How can a small protein grip a surface made mostly of loops, where greasy side chains lie among charged groups and polar backbone atoms? It has to cover the nonpolar patches without stranding polar groups away from water. That is the problem posed by this site on makorin (MKRN), an E3 ubiquitin-protein ligase from Arabidopsis thaliana.

The target sequence is: MSDRILCKFFVHGSCLKGENCEFSHDSKDPPNNVCTFYQKRICLYGSRCRYDHVRAASNLPLSSDSESLDRSISTTPSRHLQQQGDNNDGDKSSNVYCIHPREYPICSFAAAGDCPRGNQCPHMHGDLCNTCGKKCLHPFRPEEREEHTKECEKKQKHIEALKQSQDIECSVCLDRILSKATPGERKFGLLTECDHPFCIQCIRNWRSSAPVSGMDVNSTLRACPICRKLSYFVVPSVVWYSSPEEKKEIIDIYKAKLRSIDCKHFNFGNGNCPFGASCFYKHAYSDGHLEEVVLRHLGSQEGETVITDSIRLSEFLGGLQIF

The starting design, an 82-residue minibinder that meets the site with two helices, is: SKVKIVVTVEGDPEELKRIARSLRFVARVMKLKVEVTIETDGTTITVKVEGSPQEVSVFRMLLEIIAKMHGAQVTVVEIEVE

Modelled complex:
């Protein structure tokens, strides 16, 4: 492999690393070691940089007057803060290193939303996050930018969901659910199969009601009292949804929470869960092995299998329990 | 197969106004024929419900939930099956 770049210091007889040098000491290797940080006017290594400080016309859309400032930028005030090679009396290698842009700190005041120095601040200001409006995105740390953007959008989604949820009224008591007295009361009870809003208290009271004589308890109490669609579980949430995707997200978070809890009806394979594949609890055997979900075939397609619903083995082996 | 029931709800006059409002809303959303009358003494409301057996039973169960939330007593005074 001949991908080695010729050592600039070897060529000039000043390489101190000798055989341990990471660059080529073979004069036949290409000298393509232009410092990209210098071309962006942010290299702080000065004469100690192992890459060449050259200008290329394509890399200097700005005019010539800024080029002399670029060479002096390696001596910026930020050198005062992080440069520890302060003893330059007896060691030329103690000059300011070119600090990779990833290592530059951003101004903490700008990152918090307000820098009192504005554009006269001696520190690098981060890029603006369009979601929170703060200059907190490090220009050269893409992993930090991505992490902030993801967390910031998540927080903003939650704030928006709370705002949209403020006016939602329970279909039974007509109270604004988020205006109730206690945090435990300020919860929605979502039904998976319909979009009727309930406060958690009203939908739980419905599900714990004594059925009128002659009515099937499961089909009555597990159904929405308004539209009669069957939903086996009530999903508590502090926010309401504005789209089916948001609803699914709320339900999936709740399912994940419940999947850490062993289902008492499944009872490690010794019992019969009345909820089957719709159950949100963990269906694990004593050895920790999870119950397999058995796919159901539709009889409407000859020679082609269409899977529209999943069922659990427990649904094959037992009947529904009525609470 | 129509069922009519008459239910009386007794309680505090201010709570009965809230109960009546909730019952009228639920009836509208369920598209159920319901008449809610606050009696002249202000301590009783009369609720007349007409619909299928299932619809009437569901409304009756919701009525009991709503009344209990407001500390009111519910009495079914008449059931008529057509």
């Amino acid at each position: 492999m001949s991908d080695r770049i010729l050592c600039k210091f070897f060529v000039h007889g000043s390489c101190l690393k000798g055989e341990n040098c990471e660059f080529s000491h073979d004069s036949k290797d290409p000298p393509n070691n232009v410092c990209t940080f210098y071309q962006k006017r942010i290299c702080l290594y000065g004469s100690r940089c192992r890459y060449d400080h050259v200008r290329a016309a394509s890399n200097l859309p700005l005019s010539s007057d800024s080029e002399s400032l670029d060479r002096s930028i390696s001596t910026t005030p930020s050198r005062h803060l992080q440069q520890q090679g302060d003893n330059n009396d007896g060691d030329k290698s103690s000059n300011v290193y070119c600090i990779h842009p990833r290592e530059y700190p951003i101004c903490s005041f700008a990152a918090a939303g307000d820098c009192p120095r504005g554009n006269q601040c001696p520190h690098m200001h981060g890029d603006l996050c369009n979601t929170c409006g703060k200059k907190c995105l490090h220009p050269f740390r893409p992993e930090e930018r991505e992490e902030h953007t993801k967390e910031c959008e998540k927080k903003q989604k939650h704030i928006e969901a709370l705002k949209q949820s403020q006016d939602i009224e329970c279909s039974v008591c007509l109270d604004r659910i988020l205006s109730k007295a206690t945090p435990g009361e300020r919860k929605f009870g979502l039904l998976t199969e319909c979009d009727h809003p309930f406060c958690i208290q009203c939908i739980r009271n419905w599900r714990s009601s004594a059925p009128v004589s002659g009515m099937d308890v499961n089909s009555t109490l597990r159904a929405c009292p308004i539209c009669r669609k069957l939903s086996y579980f009530v999903v508590p949430s502090v926010v309401w949804y504005s789209s089916p995707e948001e609803k699914k997200e709320i339900i999936d978070i709740y399912k994940a929470k419940l999947r850490s809890i062993d289902c008492k009806h499944f009872n490690f394979g010794n019992g019969n869960c009345p909820f089957g594949a719709s159950c949100f609890y963990k269906h694990a055997y004593s050895d920790g092995h999870l119950e397999e979900v058995v796919l159901r075939h539709l009889g409407s397609q000859e020679g082609e299998t269409v899977i529209t619903d999943s069922i659990r083995l427990s649904e094959f082996l037992g009947g529904l329990q009525i609470f | 197969s129509k069922v009519k029931i008459v239910v009386t709800v007794e309680g505090d006059p201010e709570e009965l106004k809230r109960i009546a409002r909730s019952l009228r809303f639920v009836a509208r959303v369920m598209k159920l024929k319901v008449e809610v009358t606050i009696e002249t003494d202000g301590t009783t409301i009369t609720v007349k419900v007409e619909g299928s057996p299932q619809e009437v039973s569901v409304f009756r169960m919701l009525l009991e939930i709503i009344a209990k939330m407001h500390g009111a007593q519910v009495t079914v005074v008449e059931i008529e099956v057509e």

All structures and binding outcomes here come from computation, not measurement. Each round makes one change to the incumbent, the best design so far.

What happens when the binder's Arg60, in the second helix, changes to Val? The change is predicted to be tolerated, with no clear gain. Arg60 only grazes the target's Val212, whereas Val60, in a shifted pose, rests against Leu313 and Phe316. The starting design remains the incumbent.

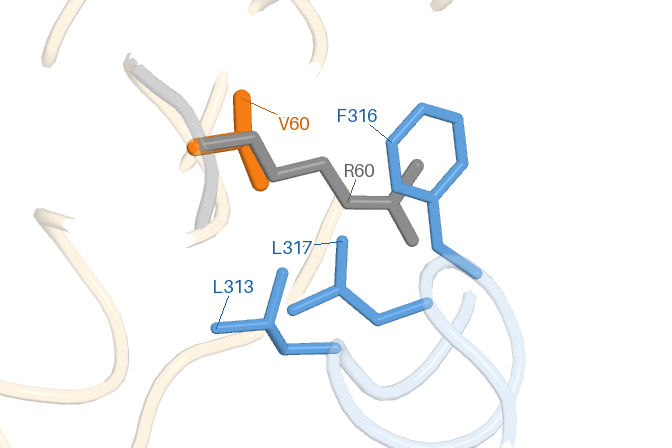
Arg60 to Val, with the old side chain in gray, the new one in orange, and target residues Leu313, Phe316 and Leu317 in blue. The close-ups each come from a single predicted structure, whose polar contacts are dashed; the description keeps to bonds found in a majority of the models.

How does Ser57 to Asp, earlier in that helix, fare? Predicted affinity is lower, so Ser stays. Both side chains lie against the target's Val212 and Met215. Elsewhere the binder gains polar contacts while its Arg21 loses the target's Leu174, a mixed picture that offers no clear cause.

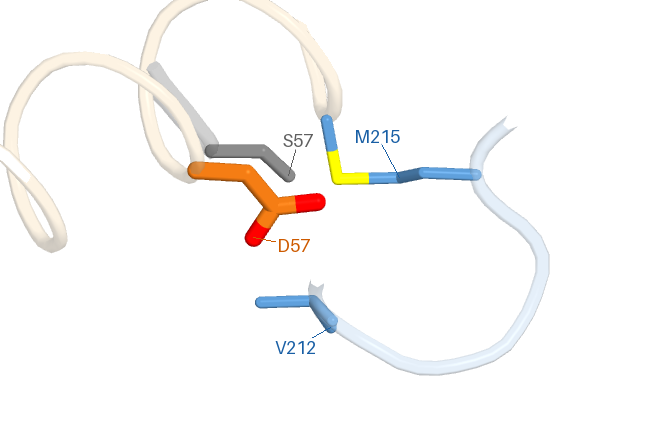
Ser57 to Asp, beside target residues Val212 and Met215.

And Val58 to Gln, next door? This is predicted to be severely damaging and is dropped. Val58 nestles against the target's Trp206, Pro225 and Arg228, but with Gln no reliable binding arrangement emerges. A longer, polar side chain probably suits this largely nonpolar niche poorly.

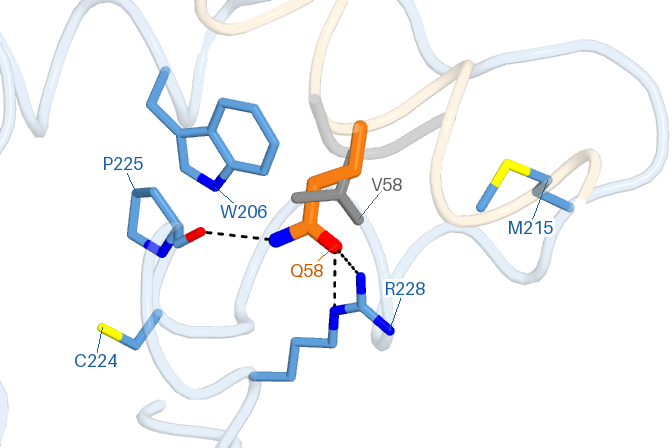
Val58 to Gln, with target residues including Trp206, Pro225 and Arg228.

What does Ser57 to Glu do? It is expected to enhance affinity, and this design becomes the incumbent. Glu touches the same target residues as Ser, Val212 and Met215. Since Asp carries the same charge and underperforms, the benefit may lie in Glu's longer reach.

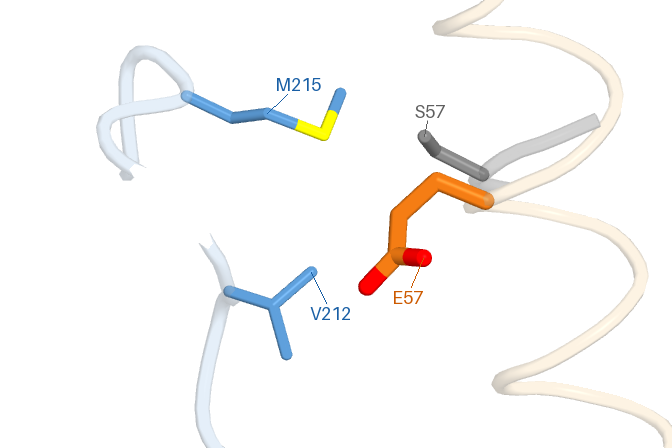
Ser57 to Glu, beside target residues Val212 and Met215.

Farther along the second helix, what comes of Ile66 to Phe? The result is a large predicted loss, and Ile stays. Ile66 sits against the target's Val172, while the Phe variant cannot be placed with confidence. The rigid ring may be too bulky here.

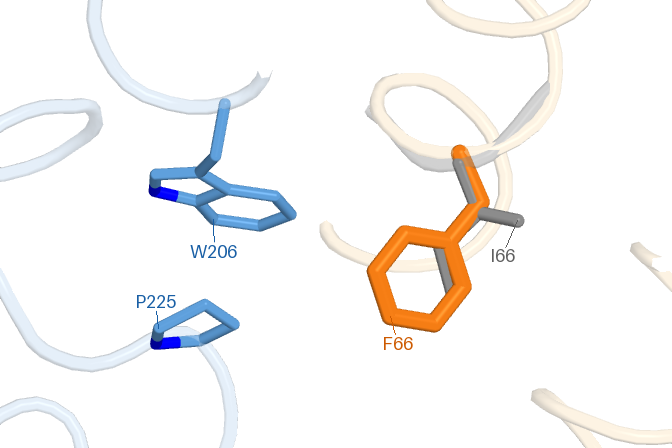
Ile66 to Phe, with the old binder overlaid on the new pose and target residues Trp206 and Pro225 drawn.

What about Ile66 to Thr? Predicted affinity hardly moves, and the incumbent stands. Thr trades nonpolar contact with the target's Val172 for a hydrogen bond to its backbone, and the two may be worth about the same.

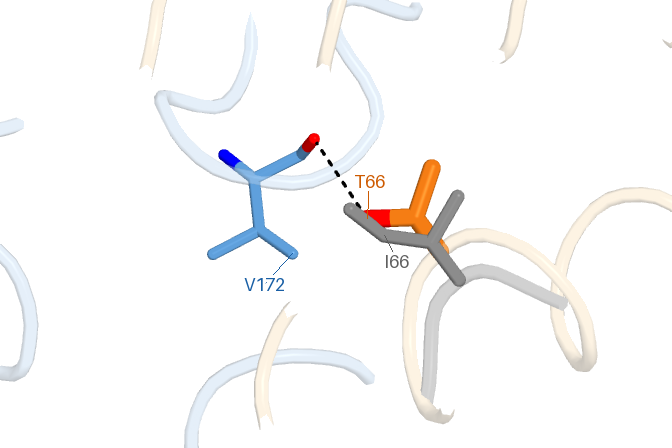
Ile66 to Thr, beside target residue Val172.

How does Ile66 to Leu compare? It outperforms the incumbent by a wide margin in silico and is carried forward with Glu57. Leu keeps the contact with the target's Val172 and also reaches Cys173. Leu and Ile are isomers, so the likely advantage is shape: branching farther from the backbone may fit this loop better, and it generally suits a helix.

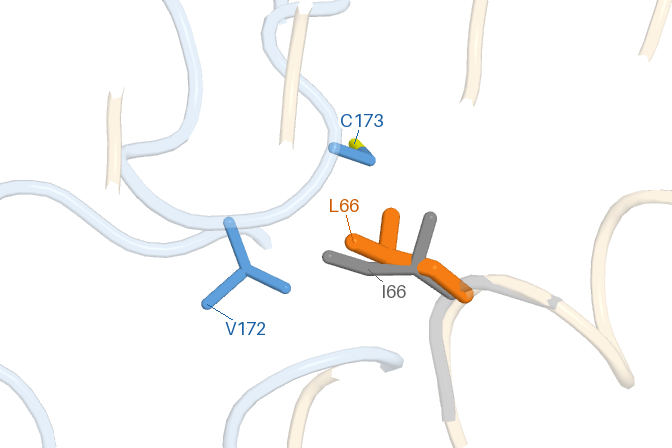
Ile66 to Leu, beside target residues Val172 and Cys173.

In the binder's first helix, what is the effect of Val26 to Phe? This round is predicted to be neutral, so Val stays. Val26 only brushes the target's Ser171, Val172 and Ile226, and Phe settles against the latter two. That may be offset by losses elsewhere, including the salt bridge from the binder's Arg18 to the target's Asp175.

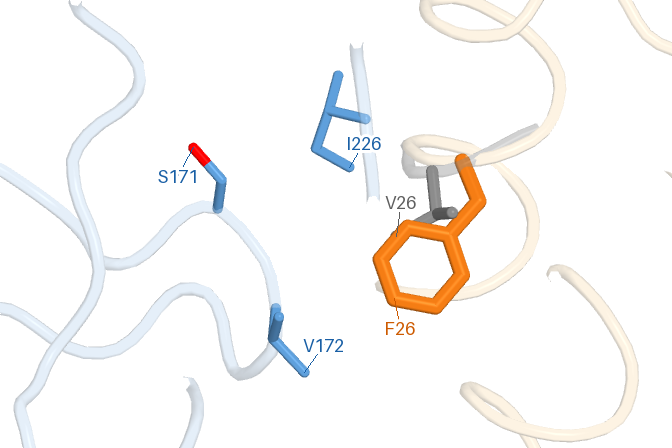
Val26 to Phe, with target residues Ser171, Val172 and Ile226.

What if Ser22, one turn away, changes to Asp? This is expected to reduce affinity sharply and is set aside. Ser22 hydrogen-bonds to the target's backbone at Val172 and Cys173 and touches Leu174, whereas the Asp variant has no dependable pose. Asp cannot normally donate a side-chain hydrogen bond, and its charge is probably unwelcome so near backbone carbonyls.

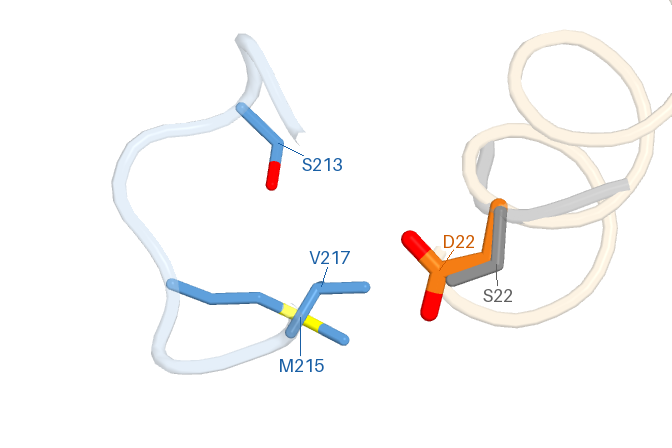
Ser22 to Asp, with the old binder overlaid on the new pose and target residues Ser213, Met215 and Val217 drawn.

Back in the second helix, how does Glu57 to Trp perform? It underperforms in silico, and Glu is retained. In the current incumbent, Glu57 lies against the target's Val212 and Met215 and hydrogen-bonds to the Val212 backbone. Trp keeps Met215, adds Trp206, Thr220, Leu221 and Phe316, and bonds to the Phe316 backbone instead. Its broader footprint apparently fails to repay the lost hold on Val212.

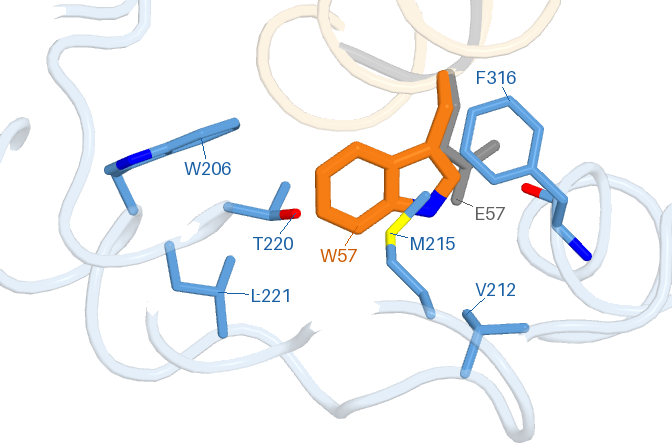
Glu57 to Trp, with the old binder overlaid on the new pose amid target residues including Trp206, Val212, Met215 and Phe316.

Where does Val26 to His lead? Predicted affinity is far lower, and the change is discarded. Where Val makes only glancing contact, His presses on the target's Val172 and hydrogen-bonds to the backbone there and at Ser171. However, the binder's Ser22 loses its own bond to Val172, and its Phe25 and Val29 lose contacts, suggesting that the polar ring unsettles its neighbors.

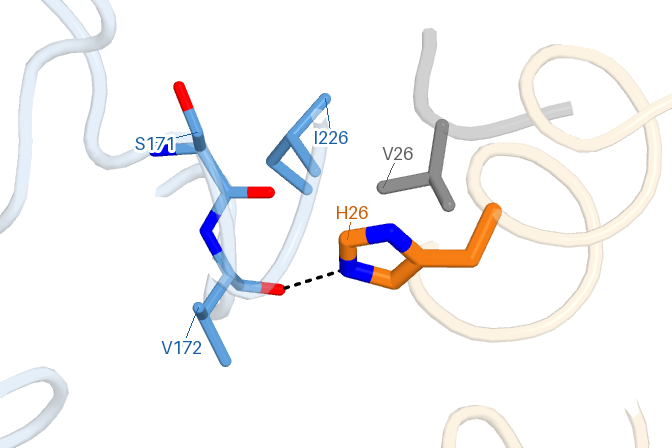
Val26 to His, with target residues Ser171, Val172 and Ile226.

And Val26 to Leu? It is predicted to be slightly advantageous and joins the incumbent. Like Val, Leu merely skims the target's Ser171, Val172 and Ile226, so the contacts do not explain the small gain.

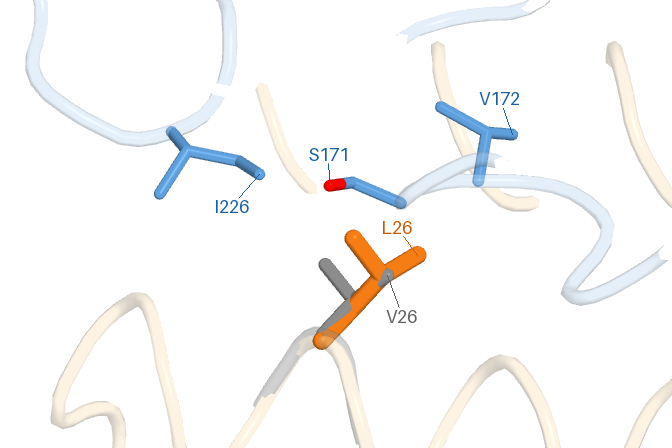
Val26 to Leu, with target residues Ser171, Val172 and Ile226.

What follows from Met61 to Phe, midway along the second helix? A heavy predicted loss keeps Met in place. Met61 fits against the target's Trp206 and Pro211, but with Phe the binder's placement becomes uncertain. A flexible chain may adapt to this spot where a flat ring cannot.

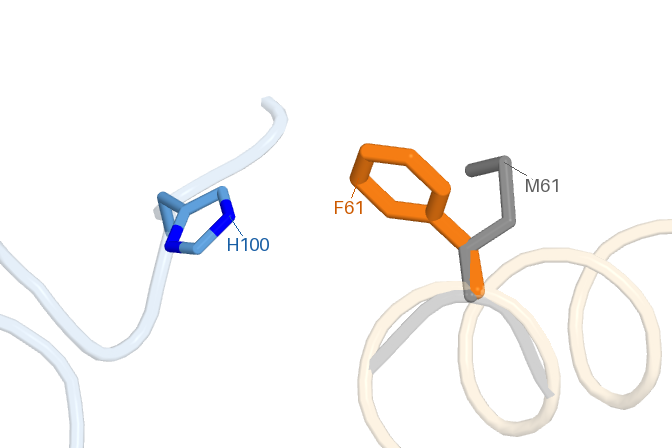
Met61 to Phe, with the old binder overlaid on the new pose and target residue His100 drawn.

How does Phe25 to Lys, in the first helix, turn out? Predicted affinity is essentially unchanged, and Phe stays. Phe25 covers the target's Ser171 and Leu174, while Lys keeps Leu174 and forms a salt bridge with Glu169. The binder's Arg18 loses its salt bridge and Ser22 a hydrogen bond, which may cancel any benefit.

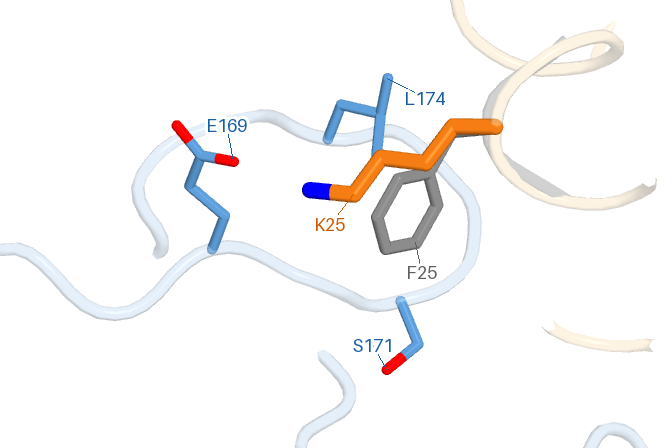
Phe25 to Lys, with target residues Glu169, Ser171 and Leu174.

Which design comes out on top? It combines Val26 to Leu, Ser57 to Glu and Ile66 to Leu, and its predicted affinity is far higher than the starting design's, with a confidently modelled interface.

Its sequence is: SKVKIVVTVEGDPEELKRIARSLRFLARVMKLKVEVTIETDGTTITVKVEGSPQEVEVFRMLLEILAKMHGAQVTVVEIEVE

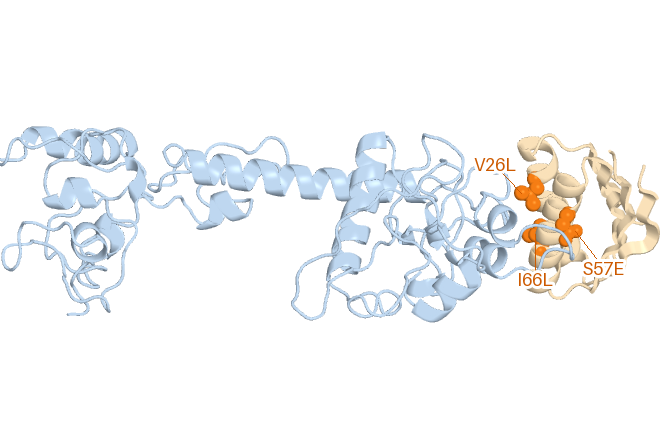
The whole final complex, with the target in pale blue, the binder in pale orange and the side chains that differ from the start as orange spheres.

So what does this target want from a binder? The predictions favor a second helix that lays nonaromatic, nonpolar side chains on the site: Val58, Met61, Leu62 and Ile65 around the target's Trp206, and Leu66 against its Val172 and Cys173, with the binder's Met69 alongside. At binder position 57 they prefer Glu, which reaches the target's Val212 backbone. On the first helix they favor a small hydrogen-bonding Ser22 and, slightly, Leu26, while Arg18 pairs with the target's Asp175 and the binder's Val29 and Met30 cover the target's Ile226.

They disfavor Phe at binder positions 61 and 66, Gln at 58, Asp at 22, His at 26, and Asp or Trp at 57. In these models, a side chain that fits while preserving its neighbors' contacts tends to do better than one that simply touches more of the target.